Q: A tryptophan sits on a strand at the binding site of this DUF6036 domain-containing protein from Spirosoma, and a 69-residue minibinder is designed against it.

The target is: MDVVATFYRANLNNPKKPMDISREDVTELFRSLNQHHVQYLLVGGMATALHGYVRATEDLDLWIRVGNENKAGLITALEENDVAGAIYLKDVPLLFGWTSVVAGKRGFTLDMGHALKAFSELDFDACYERAVDASFDGVPFKVIHLNDLITEKRATGRPKDQIDVDELTKLTKRNTDSTDETD

The starting binder is: PIIIRITDKERDQALAYFRSKGWESGIDYSKGPRIYFLTDSGARIDVYDNPENEEGSPYNYIIEITEIQ

Predicted complex (target, then binder):
């Protein structure tokens, strides 16, 4: 089902998209997450860009599956990726409401949570089953499905999210057209 | 610092847990009221009102984690 790494790579290389986050830092984070068997989904602005709607983003947003082993693997991955004080997440009984850290050698904002506006922690496994497999420089990662991303952005209700919904909906309806700038 | 945005229910759960640990704690007023804990592992945990307390947002509180110097 999950085939489109080349398509997503082309969208990431679109010269109109600003490069706000180090490619090497993101690749190393995904490598660490994979090595420690962390179950997650890429969501938010980077997921929107990977589905073909280019806009600036400075954050990486991950939806993290609830679980003690998953939390332990996540903490190890964060420690490997320059997150100061990641070990101290063990002192918190609820891993996340919505957790922000600075990760990577050049530093980028990583946001993590166990739920989204439209989806509770109980919805993770279903969304994970629908997820898109992507890869960058040979490193695999999981991306929220386009339909689930649209659902989440509708539920969030911010004006910029409605713009994203409009663009993403166009992609589901006219994938045979030549690419053009619609916003 | 690590910033965790939490709901009212999560705040109650977190405070109950932190209090059960027997860590040194108190209230720090230097930046507005913050409940703090000094953990055995060498961290300081602050719990306080989210200063971006927007209408409709469920994240009324913050847990902030820093390293004790």

How do they meet?

A: Every structure and binding outcome here is computed, and none comes from measurement. The binder's first strand pairs with a target strand, I3 and R5 making backbone hydrogen bonds to target S100 and W98. Binder I4, F18 and I65 gather around target V92, while T39 and S41 hydrogen-bond to target D91. Throughout, residues numbered up to 69 are the binder's, and higher numbers the target's.

Q: With that as the baseline, what does R5N/F18M do?

A: Predicted affinity is lower. N5 keeps the strand pairing with W98 and adds a hydrogen bond to its backbone, but in the helix, M18 loses the contact F18 has with V92. A flexible methionine may substitute poorly for the ring, though the two mutations aren't separated.

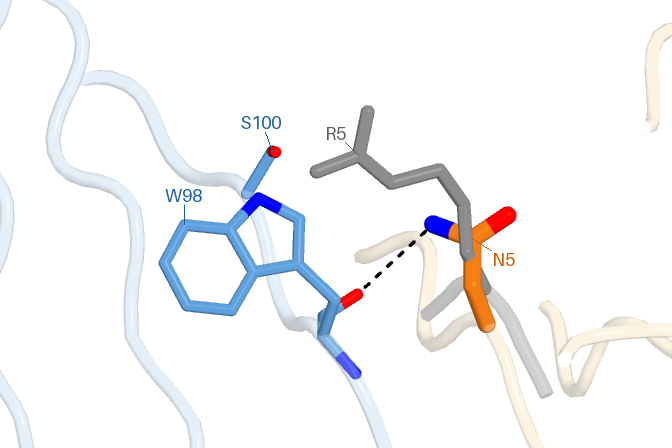
R5N beside target W98 and S100, with the old side chain gray, the new one orange and target residues blue. In every panel, a dashed line is a polar contact in that particular model; some don't hold up in repeat predictions, and the text doesn't count them.

Q: What about Q13E/S41R?

A: This is a better predicted binder and becomes the baseline. In its loop, S41 touches Y88 and hydrogen-bonds to D91. The longer R41 lies along I87, Y88, K90 and D91 of the target helix, forming a salt bridge with D91. That plausibly explains the gain, although helix residue E13, now grazing F96, may contribute.

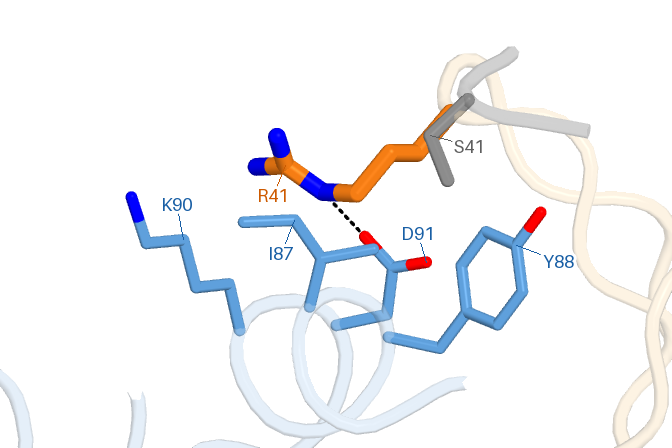
S41R with target I87, Y88, K90 and D91.

Q: And R41N/A43L?

A: It is expected to be a much weaker binder. The complex can't be modelled reliably, so there are no new contacts to interpret. Asparagine cannot form the salt bridge, and leucine might crowd Y88 where the small A43 sits on strand four.

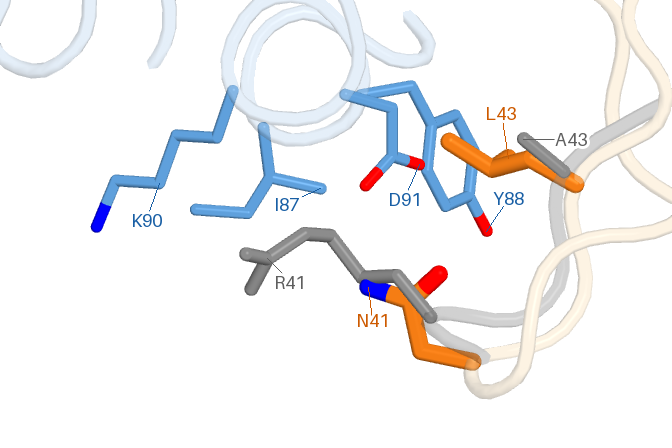
R41N/A43L laid onto the earlier design's pose, with target I87, Y88, K90 and D91.

Q: How does R41S/Y59F fare?

A: It is predicted to impair binding. Serine trades the salt bridge for a hydrogen bond and gives up I87 and K90. In another loop, F59 keeps tyrosine's contact with W98 and adds G97, so losing arginine seems the likelier cause.

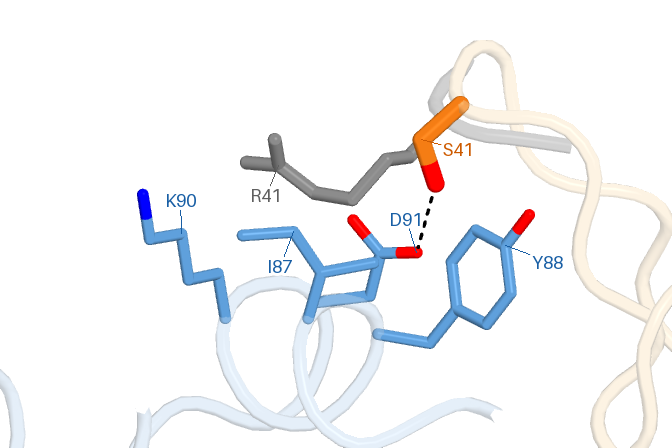
R41S with target I87, Y88, K90 and D91.

Q: What happens with Y59L/I68D?

A: The pair is predicted to be neutral, and the baseline stays. L59 loses contact with W98, while loop position 68 has no lasting target contact either way. The ring at 59 appears dispensable in this background.

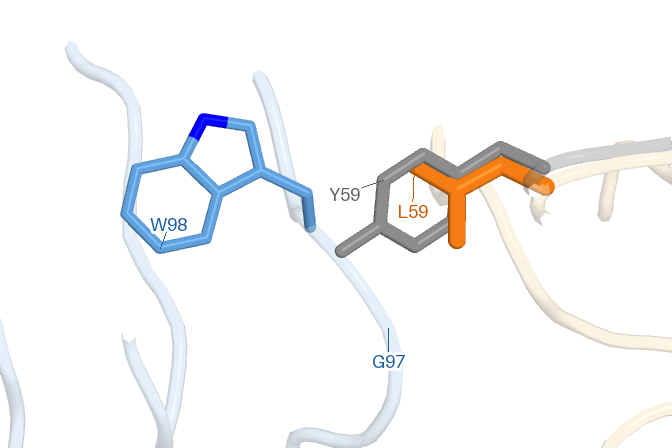
Y59L near target G97 and W98.

Q: And I45D/Y59W?

A: This is a poorer predicted binder. W59 rests against G97 as well as W98. On strand four, however, D45 loses isoleucine's light touch on D91, and T39 loses its hold on that residue too. Repulsion between the two aspartates is a reasonable guess.

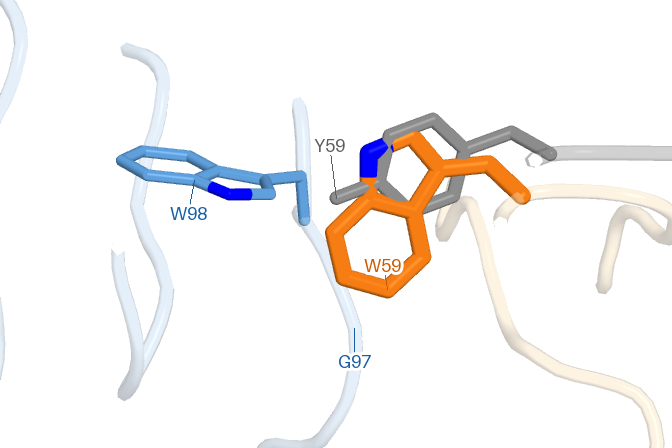
Y59W near target G97 and W98.

Q: What does E10R/Y59F give?

A: Predicted affinity is higher, and both mutations enter the baseline. In the helix, E10 touches F96 and hydrogen-bonds to the G97 backbone; R10 touches L95 and F96 and bonds to the L95 backbone. F59 leaves W98, but binder Y17 and I63 now meet F96. Fuller burial of that target ring may be the benefit, though neither mutation can be credited alone.

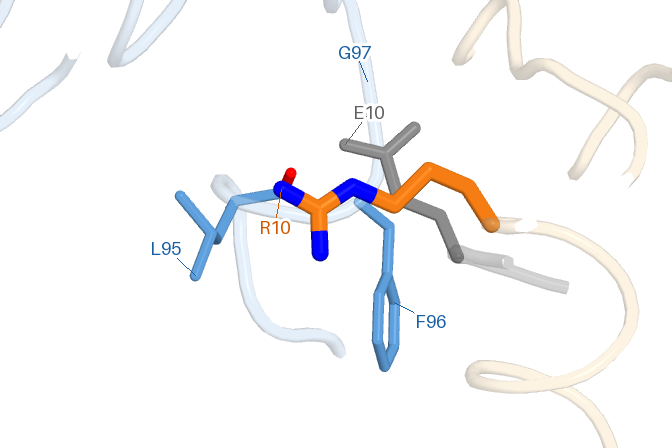
E10R with target L95, F96 and G97.

Q: How about F18L/E67D?

A: It is predicted to be deleterious. F18 contacts both V92 and F96, whereas the smaller leucine only brushes V92. R10 also loses L95, and I63 loses F96. D67, on strand five, stays against Y88 and adds a hydrogen bond to it, and Y17 gains one to the D91 backbone, but these apparently don't repay the lost packing.

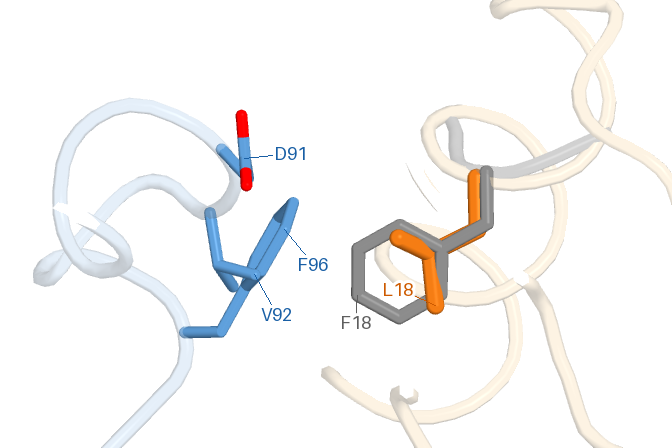
F18L with target D91, V92 and F96.

Q: And R5K/R10N?

A: Predicted affinity is much lower. K5 preserves the backbone pairing with W98. The short N10 merely skims L95 and G97, without arginine's hydrogen bond or F96 contact, and I4, Y17 and I45 also shed contacts. This suggests that position 10 needs reach.

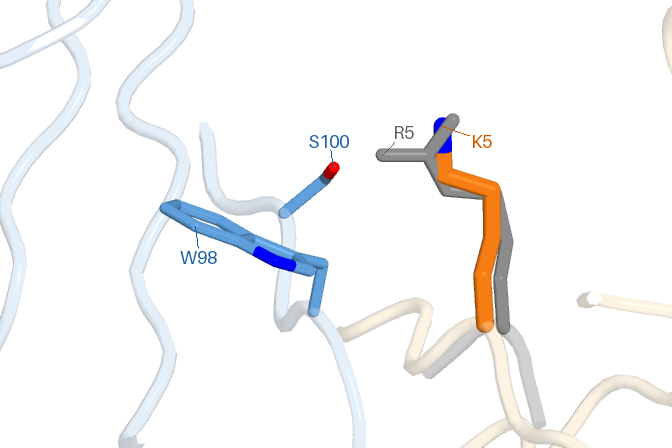
R5K beside target W98 and S100.

Q: What comes of I4M/R10E?

A: It is predicted to improve binding and becomes the baseline. On the first strand, M4 keeps isoleucine's contacts with V92 and T99 and meets F96 instead of G97. The restored E10 touches F96 and bonds to the G97 backbone again, and F59 returns to W98. Yet Y17 loses F96, and I45 and I65 ease away from V92, so the contacts only partly explain the gain. Methionine's flexibility may suit this hydrophobic patch.

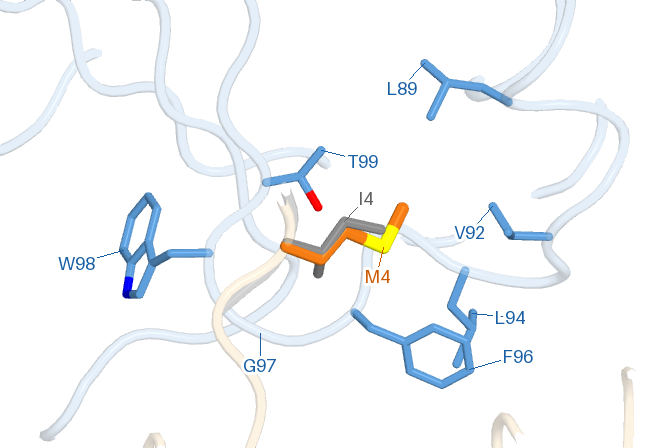
I4M among target L89, V92, L94, F96, G97, W98 and T99.

Q: What about R41W/I45E?

A: This is a far poorer predicted binder. Tryptophan covers Y88 and D91 but loses I87, K90 and the salt bridge. E45 retains only a faint contact with V92, and binder W23 and T39 both part from D91. Removing a positive charge and adding a negative one probably makes these surroundings unfavorable for the target's aspartate.

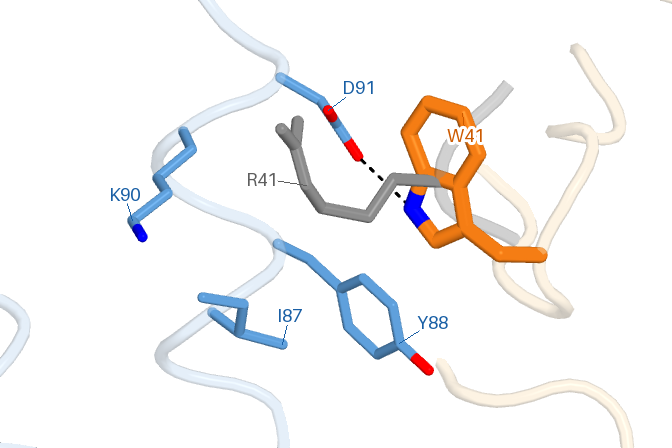
R41W with target I87, Y88, K90 and D91.

Q: How does E10D/I63E do?

A: It is predicted to impair binding severely. D10, one methylene shorter than glutamate, loses F96 and the hydrogen bond to G97. On strand five, E63 also loses F96 and just grazes V92. Both mutations take cover away from the same hydrophobic ring, a likely source of the penalty.

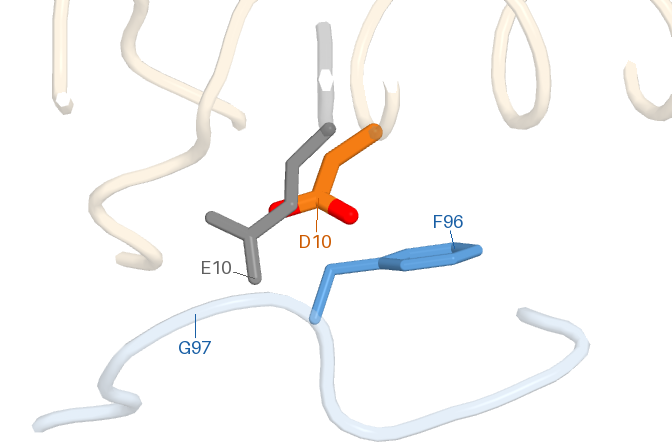
E10D near target F96 and G97.

Q: And E13Q/I63T?

A: Predicted affinity is far lower. Position 13 brushes F96 as either residue, but the smaller, polar T63 loses isoleucine's contact with it. That points toward position 63, although the lost charge at 13 could matter too.

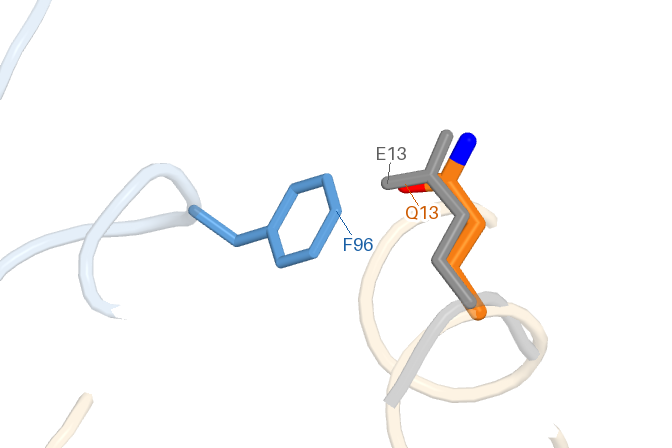
E13Q near target F96.

Q: What does R41M/I45V do?

A: The design is expected to be a much weaker binder. Methionine still lies against I87, Y88 and D91, but it misses K90 and cannot form a salt bridge. The shorter V45 loses the slight contacts with D91 and V92. A long side chain at 41 may be insufficient without the charge.

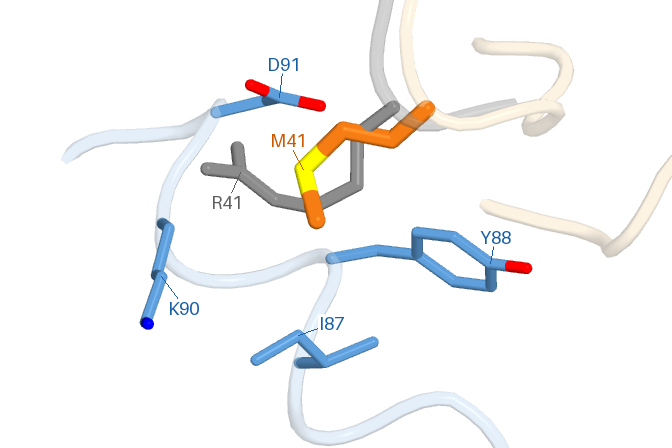
R41M with target I87, Y88, K90 and D91.

Q: How about R41S/F59L?

A: It is predicted to be strongly deleterious. S41 keeps only Y88 and a hydrogen bond to D91, L59 loses W98, and binder I65 loses Y88. Since leucine at 59 is tolerated in Y59L/I68D, suspicion falls mainly on the missing arginine, though the background differs.

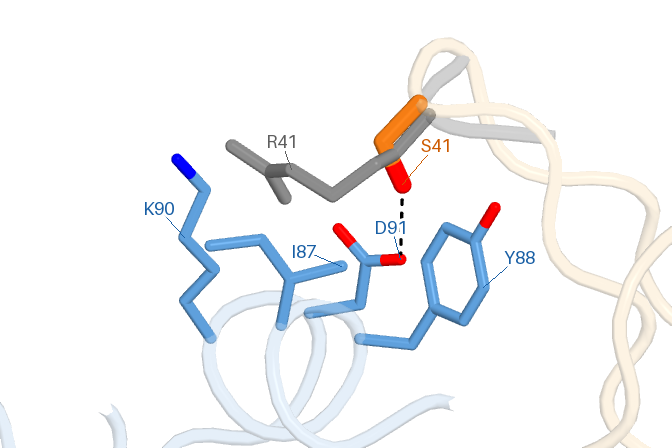
R41S beside target I87, Y88, K90 and D91.

Q: And F59L/I63E?

A: This is a much poorer predicted binder, with a placement too uncertain to read contacts from. In the baseline, F59 meets W98 and I63 meets F96. The result fits the other polar replacements at 63, suggesting that F96 needs a nonpolar neighbor there.

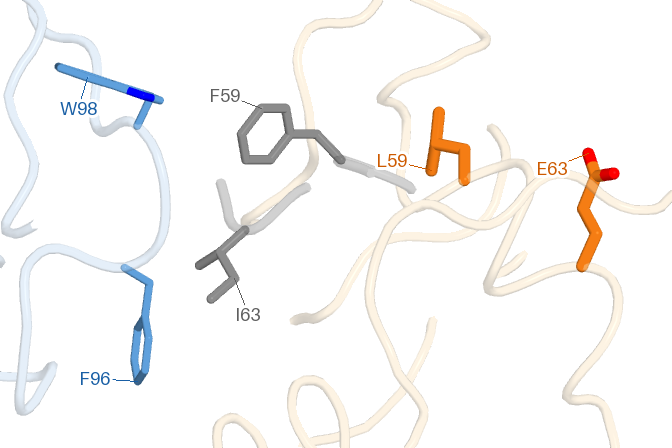
F59L/I63E laid onto the earlier design's pose, with target F96 and W98.

Q: What happens with R5I/R41M?

A: Predicted affinity is sharply lower. I5 keeps the strand pairing and adds packing against W98, and M41 touches the same target residues as arginine. The evident loss is the salt bridge to D91, which argues that the charge matters, although a cost from R5I can't be excluded.

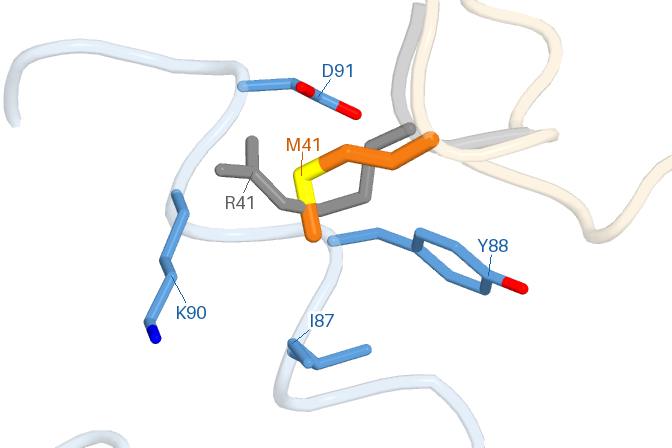
R41M beside target I87, Y88, K90 and D91.

Q: And I6L/T39V?

A: It is predicted to impair binding greatly. On the first strand, L6 loses isoleucine's contact with F96. On strand three, valine resembles threonine in shape but lacks the hydroxyl that bonds to D91, and it touches Y88 instead. R41 also loses its packing against I87, K90 and D91. Both parts of the interface are disturbed, so either mutation could be responsible.

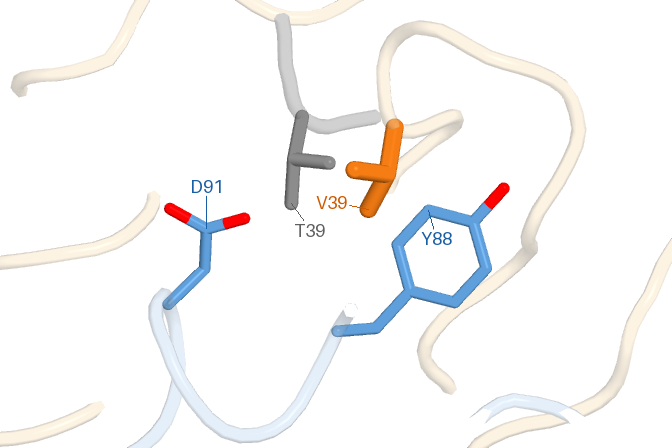
T39V with target Y88 and D91.

Q: Which design is best overall?

A: The baseline reached with I4M/R10E, which is expected to be a far stronger binder than the start. It carries I4M/Q13E/S41R/Y59F, with position 10 back at its original glutamate.

Its sequence is: PIIMRITDKERDEALAYFRSKGWESGIDYSKGPRIYFLTDRGARIDVYDNPENEEGSPFNYIIEITEIQ

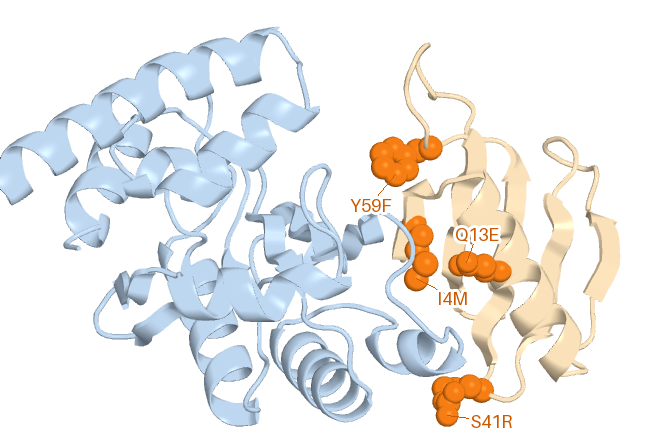
The whole final complex, with the target pale blue, the binder pale orange and side chains that differ from the start as orange spheres.

Q: What does this target want from a binder?

A: Because the mutations come in pairs, preferences at single positions are inferences. The predictions favor a first strand that pairs with target W98 and S100 through the backbone of positions 3 and 5. Around target V92 and F96, they favor well-fitted hydrophobic side chains: M4, I6, F18 and I63. Position 10 does best with a side chain long enough to touch F96 and hydrogen-bond to the nearby backbone, as both glutamate and arginine do. The case for a ring at 59 against W98 is less firm.

At the target helix, the predictions favor arginine at 41, lying across Y88 and pairing its charge with D91, supported by the hydroxyl of T39. They disfavor uncharged replacements at 41, acidic residues at 45, polar ones at 63, short ones at 10, and giving up the aromatic ring at 18.